How does a small helical protein hold on to the side of a β-sheet? The site here, on a bacterial secretion system C-terminal sorting domain-containing protein, mixes greasy side chains with long charged ones along its strands and neighboring loops. A binder has to cover the greasy parts without crowding them or burying a charge that has no partner. Every structure and outcome below comes from computation, and none has been tested at the bench.

The target's sequence is MGQERIVIAAGADALTSGNKLLPQEFSMSEAYPNPFNSTTTLSVTLPHAAELNIRVFNIAGQQIAELADGTFGSGNHKITFDAAGLGSGLYFVRATVSEQPSQVQKVMLVR

The starting binder, a 75-residue minibinder, is SSDEEIYELLNPILDILFYYIMEREGGSRSKESVIDYLRNVYSLLEELKEKASDELKEIFEIMLKSVKDAIEELQ

Folding the sequences together gives this model.
Amino acid sequence: MGQERIVIAAGADALTSGNKLLPQEFSMSEAYPNPFNSTTTLSVTLPHAAELNIRVFNIAGQQIAELADGTFGSGNHKITFDAAGLGSGLYFVRATVSEQPSQVQKVMLVR
Amino acid sequence: SSDEEIYELLNPILDILFYYIMEREGGSRSKESVIDYLRNVYSLLEELKEKASDELKEIFEIMLKSVKDAIEELQ
């Protein structure tokens, strides 16, 4: 699992290489535990205050949870996914910050 | 170790699966295209499960059910 979005400027094309604004990245930790049986926790680190949205999707693409939505300050934010009422399976956690590319990770619920 | 090789094959498939599903949400892929991809993923998971350790087979069963349920939901 790698970090998407890190852009190393290779001379003149950094701004034209598809980087959003700047290499001002948010980071998202791997959820722990994973697999999990009831709850799992991840961290999002924001270099600046930003709109943060975190949603969880099943394999059919249906949103099954929203873990964060709104303006968050700079710093580290712990986000917990409580899977009460969900069945065992694969889920995708998508974090979207303002004008930056989304970051996605997969988590496995095993009851 | 065969489980490690299985993970190396599995991880890219799951990463691509998310983008296929989200591109359908954005309208760039048809429902039928996503279902066809999911059927291919199902077949591949079955093949990998046969090579997996007993412990990992249980995880594959959960994944297979999730994929099958998704196909049924999209139909």
């Amino acid at each position: 699992m790698g970090q998407e979005r890190i852009v190393i400027a290779a001379g003149a094309d950094a701004l034209t290489s598809g980087n959003k604004l700047l290499p001002q990245e948010f980071s998202m930790s791997e959820a722990y535990p994973n697999p999990f049986n009831s709850t799992t926790t991840l961290s999002v680190t924001l270099p600046h205050a930003a709109e943060l949205n975190i949603r969880v999707f099943n394999i059919a693409g249906q949103q099954i949870a929203e873990l964060a939505d709104g303006t968050f300050g700079s710093g580290n934010h712990k986000i917990t996914f409580d899977a009460a009422g969900l069945g065992s399976g694969l889920y995708f956690v998508r974090a979207t910050v303002s004008e930056q590319p989304s970051q996605v990770q997969k988590v496995m619920l095993v009851r | 170790s065969s489980d490690e090789e299985i993970y190396e094959l599995l991880n890219p498939i799951l990463d691509i699966l998310f983008y296929y599903i989200m591109e359908r949400e954005g309208g760039s892929r048809s429902k039928e295209s996503v279902i066809d991809y999911l059927r291919n993923v199902y077949s591949l998971l079955e093949e990998l499960k046969e090579k997996a350790s007993d412990e990992l087979k249980e995880i594959f069963e959960i994944m297979l059910k999730s994929v099958k349920d998704a196909i049924e939901e999209l139909q």

Its first and third helices face the target. Each mutant is made from the template, the best design so far, and compared with it. Substitutions are always in the binder.

Is binding tighter or looser after Leu14 to Val and Glu73 to Asp? Leu14, in helix 1, rests on the target's Leu90 and Lys106. Glu73, in helix 3, lies against the target's Ala60 and Gln62 and hydrogen-bonds to the latter. Much looser, by prediction, with no reliable docking. Both side chains become shorter and may fall short of their partners, but either could be responsible.

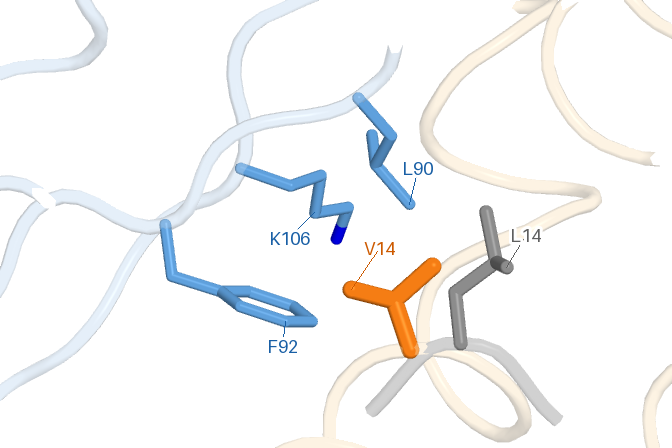
Leu14 to Val near the target's Leu90, Phe92 and Lys106, with the old side chain gray, the new one orange and target residues blue. Dashes in these pictures mark polar contacts in a single prediction; the text counts only contacts that most of the models share.

How would you describe the impact of Val67 to Ile? Val67, in helix 3, only grazes the target's Ile59. The predicted impact is negligible. Isoleucine's extra carbon settles against that residue, but apparently adds too little to matter, and the template stays.

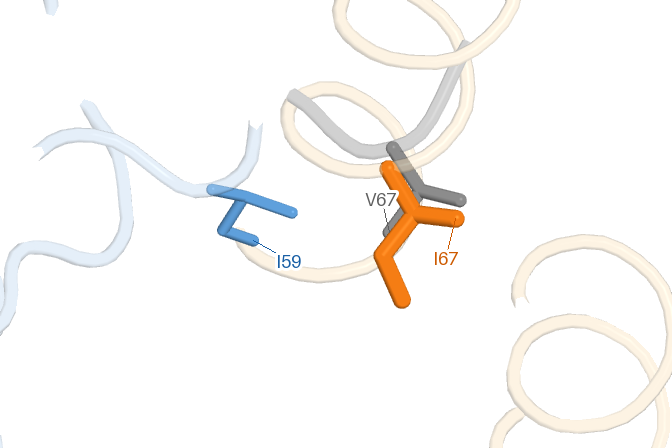
Val67 to Ile beside the target's Ile59.

Is binding preserved in the Met22 to Trp mutant? Met22, late in helix 1, leans on the target's Phe57. No, predicted binding falls sharply, and no convincing complex emerges. A rigid double ring probably cannot fit where flexible methionine does.

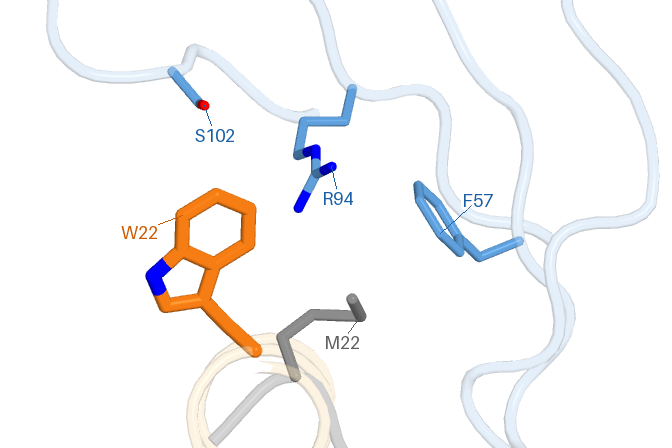
Met22 to Trp with the target's Phe57, Arg94 and Ser102.

Does Glu73 to Met reduce binding? The glutamate touches the target's Ala60 and Gln62, with a hydrogen bond to Gln62. No, modelled binding holds, though the template is unchanged. Methionine keeps only the packing against Gln62, suggesting that neither the charge nor the hydrogen bond is essential.

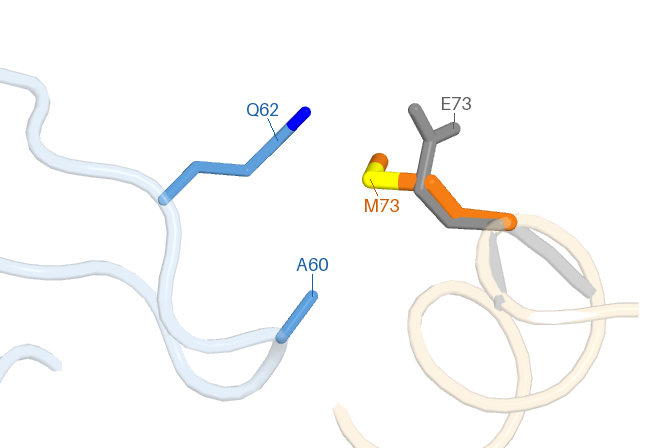
Glu73 to Met by the target's Ala60 and Gln62.

Tighter or looser after Glu25 to Tyr? Glu25, in the loop after helix 1, just brushes the target's Gly61. Neither, really, in the prediction. The ring lies against Gly61, but a glycine at the rim probably offers little surface to bury. Glutamate stays.

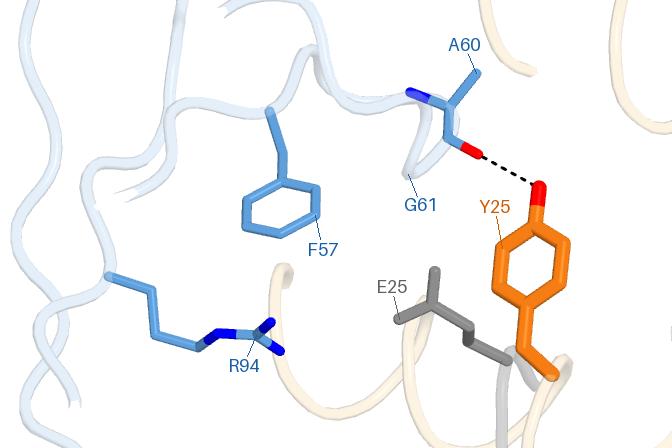
Glu25 to Tyr near the target's Phe57, Ala60, Gly61 and Arg94.

What is the impact of Leu14 to Tyr with Glu73 to His? Leu14 sits on the target's Leu90 and Lys106, and Glu73 meets its Ala60 and Gln62. The computed effect is strongly negative, leaving no trustworthy binding arrangement. Since position 73 tolerates methionine, suspicion falls on position 14, where valine may be too small and tyrosine too large. Neither is tested alone, however.

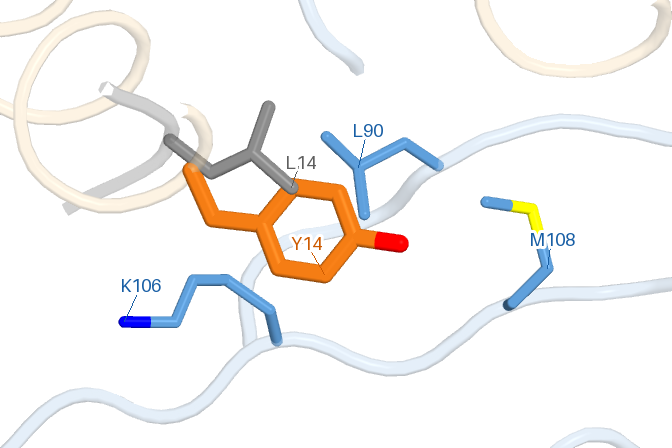
Leu14 to Tyr among the target's Leu90, Lys106 and Met108.

Is binding preserved with Met63 to Ile? Met63, in helix 3, contacts the target's Met108. Preserved and improved, the prediction says, and this mutant becomes the template. Isoleucine keeps the same partner, while the binder's Ile21 eases away from the target's Ile59. The contacts do not explain the gain, though a stiffer hydrophobic side chain may give up less freedom on binding.

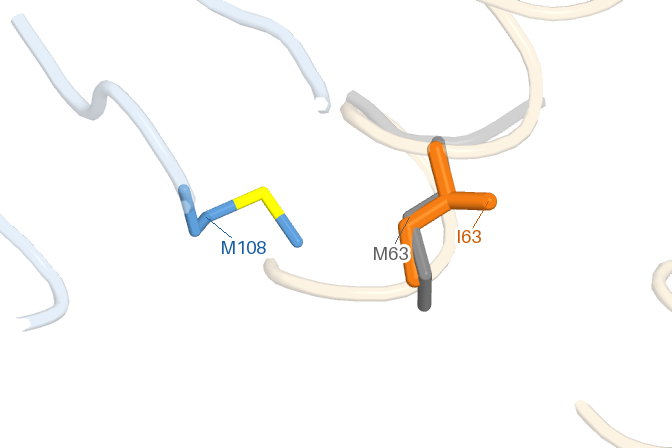
Met63 to Ile against the target's Met108.

Does Ile21 to Val reduce binding? In the new template, Ile21 of helix 1 only skims the target's loop at Ile59, Ala60 and Gly61. No, it increases predicted binding, and Val21 joins Ile63 in the template. Valine nestles against Ala60, perhaps because losing one carbon lets the helix sit more comfortably on the loop.

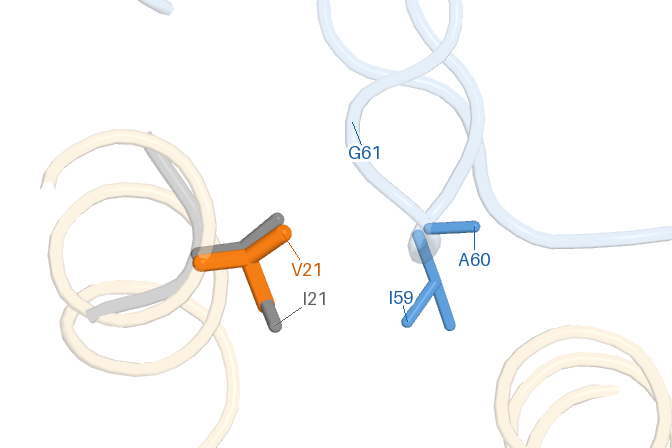
Ile21 to Val beside the target's Ile59, Ala60 and Gly61.

Tighter or looser after Asn11 to Trp and Glu25 to Thr? Asn11, in helix 1, lightly touches the target's Lys106, as Glu25 does its Gly61. Far looser, as modelled. Tryptophan does lie along Lys106, but threonine finds no lasting partner, and the binder's Glu73 leaves the target's Ala60. The bulky ring may nudge the binder out of place, although the two effects cannot be separated.

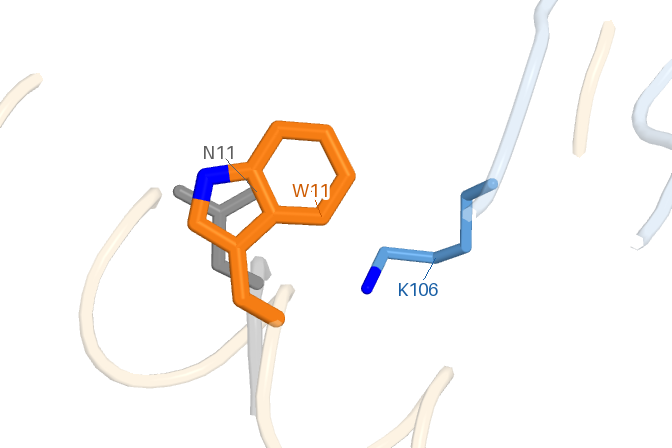
Asn11 to Trp next to the target's Lys106.

How would you describe the impact of Gly26 to Asp? Gly26 is in the loop after helix 1 and has no regular contact with the target. Negligible, the prediction suggests. Aspartate makes no stable contact either, so its charge presumably faces water. The template keeps glycine.

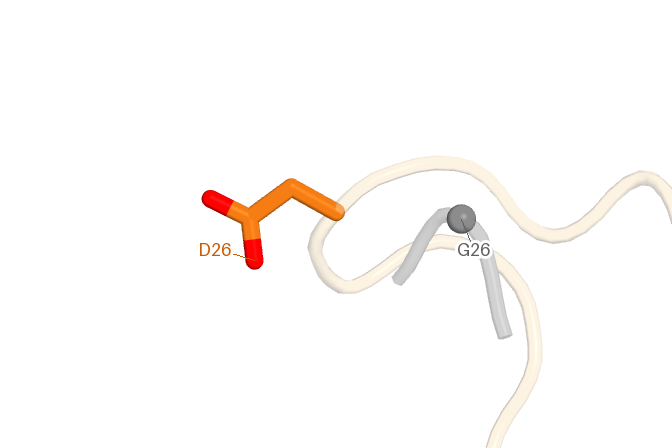
Gly26 to Asp, with no target residue near enough to show.

Is binding preserved with Leu17 to Phe and Ala70 to Gly? Leu17, in helix 1, touches the target's Ile59 and Phe92, while Ala70, in helix 3, touches its Ile59 and Ala60. No, it is predicted to be greatly reduced, with no dependable placement on the target. Phenylalanine could crowd the site, and glycine both removes a contacting methyl group and tends to weaken helices. This pair alone cannot tell us which matters.

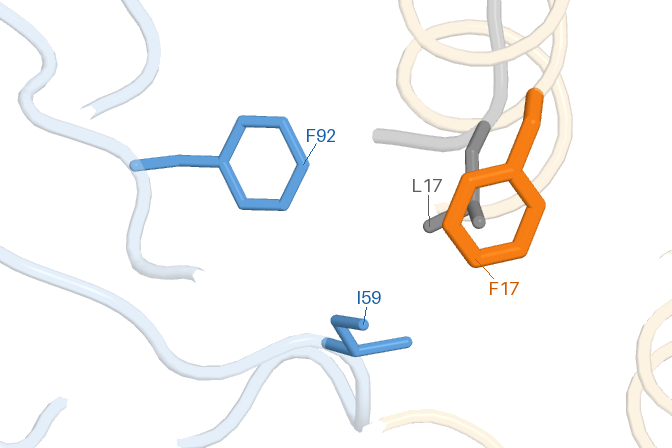
Leu17 to Phe, overlaid near the target's Ile59 and Phe92.

Does Leu17 to Phe by itself reduce binding? The leucine again starts against the target's Ile59 and Phe92, and this time Ala70 is untouched. Yes, it severely reduces predicted binding, and again no credible complex forms. The ring is enough to do the damage, probably because the space suits a smaller, branched side chain. The cost of Gly70 remains unknown.

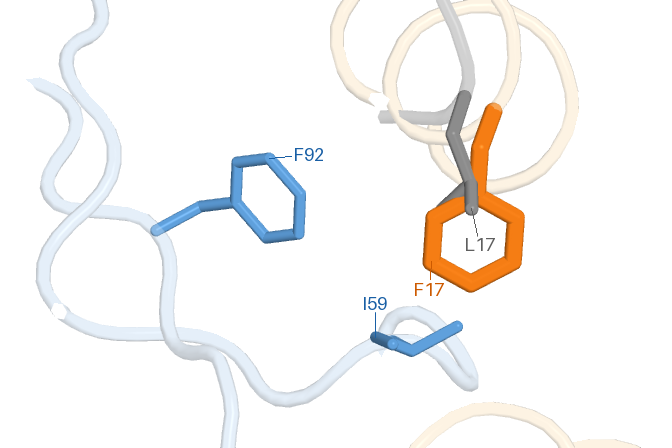
The single substitution Leu17 to Phe, overlaid by the target's Ile59 and Phe92.

Tighter or looser after Asn11 to Ala and Ile62 to Thr? Asn11 grazes the target's Lys106, while Ile62, in helix 3, covers its Ser88, Gly89, Met108 and Val110. Much looser is the prediction, and the binder finds no assured position. Putting a smaller, polar side chain on that largely nonpolar patch is the likelier cause, but Asn11 may also matter, since both mutants that replace it fare badly.

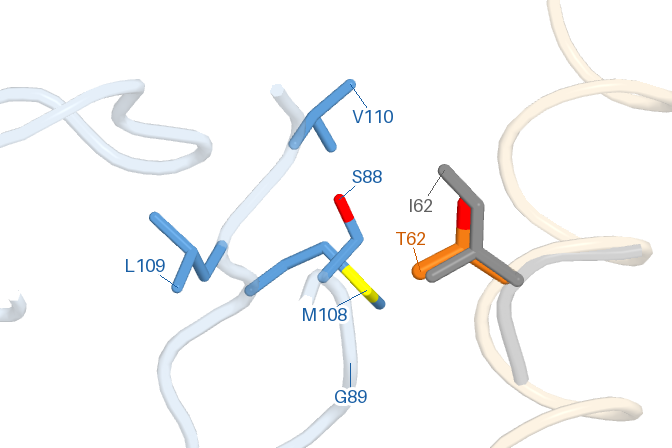
Ile62 to Thr by the target's Ser88, Gly89, Met108, Leu109 and Val110.

What is the impact of Leu17 to Tyr? The template's leucine still bridges the target's Ile59 and Phe92. The modelled impact is heavily negative, with no reliable bound structure. Tyrosine fares like phenylalanine, which points to the bulk and flat shape of the ring more than to the hydroxyl group.

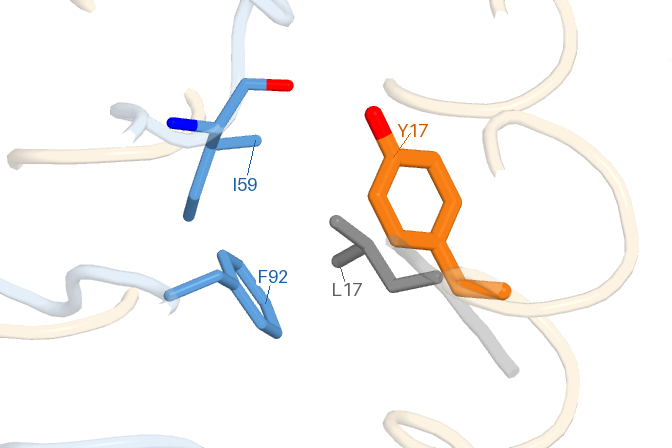
Leu17 to Tyr, overlaid near the target's Ile59 and Phe92.

Is binding preserved with Phe18 to Met and Glu73 to Tyr? Phe18, in helix 1, presses on the target's Phe57, Phe92 and Val104. Glu73 touches the target's Ala60 and hydrogen-bonds to its Gln62. Preserved and greatly improved, by prediction, so both substitutions enter the template. Met18 gives up Phe57, keeps Phe92 and Val104, and reaches Gln105 and Lys106. Tyr73 lies on Ala60 and Gln62 without the hydrogen bond.

Elsewhere, the binder's Asn11 gains a hydrogen bond to the target's Lys106, and Val21 now meets the target's Ile59 and Phe92, although Leu14 parts from its Leu90. Flexible methionine may let helix 1 settle onto the sheet while tyrosine covers the loop, but neither can be credited alone.

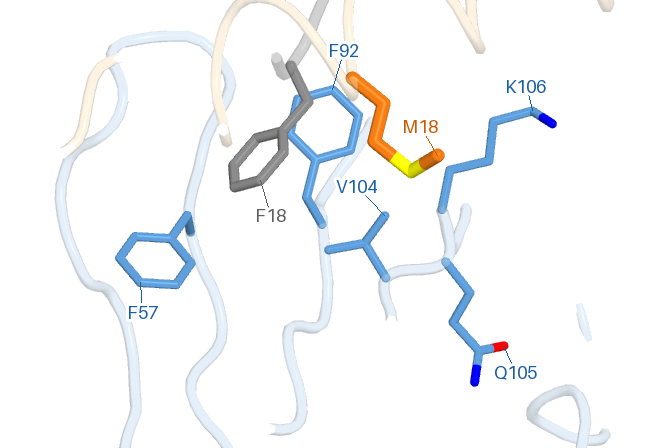
Phe18 to Met among the target's Phe57, Phe92, Val104, Gln105 and Lys106.

Do Ser28 to Lys and Lys31 to Arg reduce binding? Ser28, in the loop after helix 1, and Lys31, in helix 2, both lack a consistent target partner. No, computed binding holds. Neither new side chain finds one, so the added charge is probably too distant to count. The template stays.

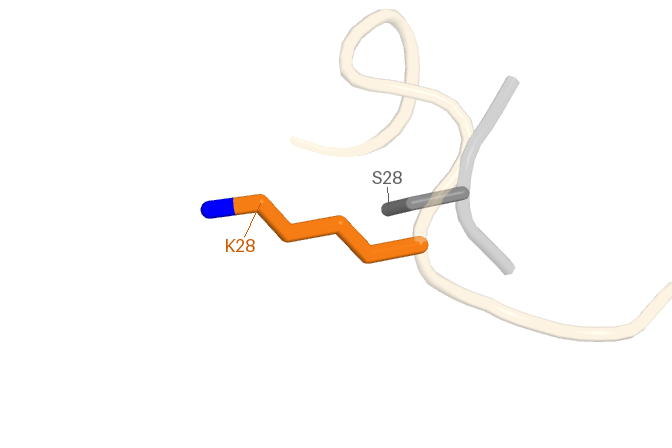
Ser28 to Lys, with no target residue close enough to draw.

Tighter or looser after Glu55 to Asp? Glu55, early in helix 3, makes no sustained contact with the target. Neither, according to the prediction. Aspartate keeps the charge and likewise stays clear of the interface, which probably explains the indifference. It is not carried forward.

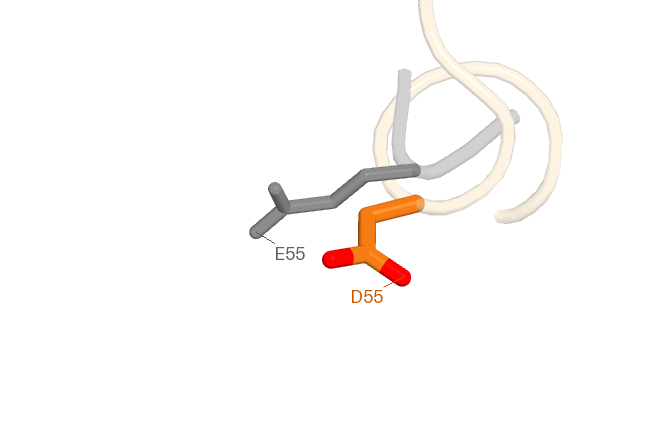
Glu55 to Asp, with no target residue within drawing range.

How would you describe the impact of Met18 to Pro? Met18 spans the target's Phe92, Val104, Gln105 and Lys106. Strongly negative, in the prediction. Proline keeps only Phe92 and Val104, and the binder shifts. Leu14 regains the target's Leu90, but Asn11 loses its hydrogen bond and Val21 loses the target's Ile59 and Phe92. Proline is short and lacks the backbone NH that a helix needs, so it probably distorts helix 1 as well as covering less surface.

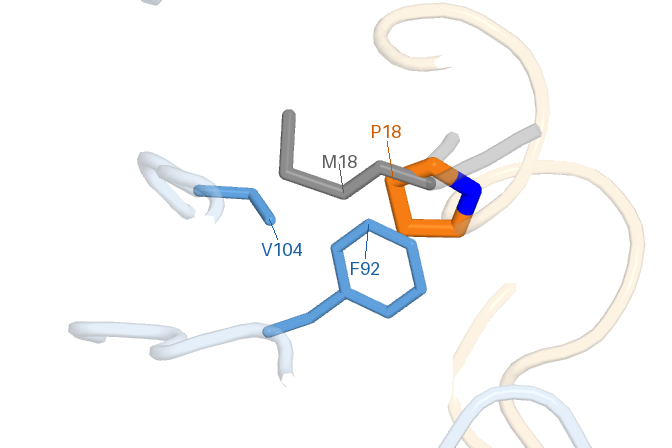
Met18 to Pro by the target's Phe92 and Val104.

Which design comes out best overall? It is the one carrying Phe18 to Met, Ile21 to Val, Met63 to Ile and Glu73 to Tyr. It is predicted to bind far better than the starting binder, and its interface is modelled with confidence.

Its sequence is SSDEEIYELLNPILDILMYYVMEREGGSRSKESVIDYLRNVYSLLEELKEKASDELKEIFEIILKSVKDAIEYLQ

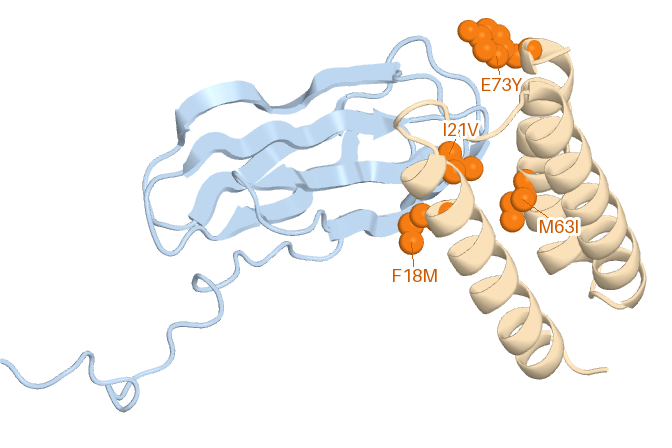
The final complex, with the target pale blue, the binder pale orange and the side chains that differ from the start as orange spheres.

So what does this target want from a binder? The predictions favor moderately sized, nonaromatic hydrophobic side chains along helix 1. Leu17 and Val21 cover the target's Ile59 and Phe92, Met18 stretches from Phe92 to Lys106, and Met22 lies over Phe57, Phe92, Arg94 and Val104. Leucine is the safest choice at position 14, beside the target's Lys106. On helix 3 they favor isoleucine at 62, against the target's Ser88, Gly89 and Val110, and at 63, against its Met108. Ala70 fits close to the target's Ile59 and Ala60. Position 73 is more permissive, and the best design has tyrosine there, over the target's Ala60 and Gln62.

Polar contacts border this core in the final model. The binder's Asn11 hydrogen-bonds to the target's Lys106, Asp15 forms a salt bridge with that same lysine, and Glu25 forms one with the target's Arg94. The binder's Arg24 and Ser66 hydrogen-bond to the target backbone at Ala60 and Leu90, respectively. What each is worth on its own is not established.

The predictions argue against aromatic rings at 17, tryptophan at 22 and proline at 18. Less certainly, because the evidence comes from paired substitutions, they discourage resizing Leu14, replacing Asn11 or making position 62 polar. The changes tried away from the interface bring little, and added bulk does not by itself help: the predictions favor side chains that match the space available.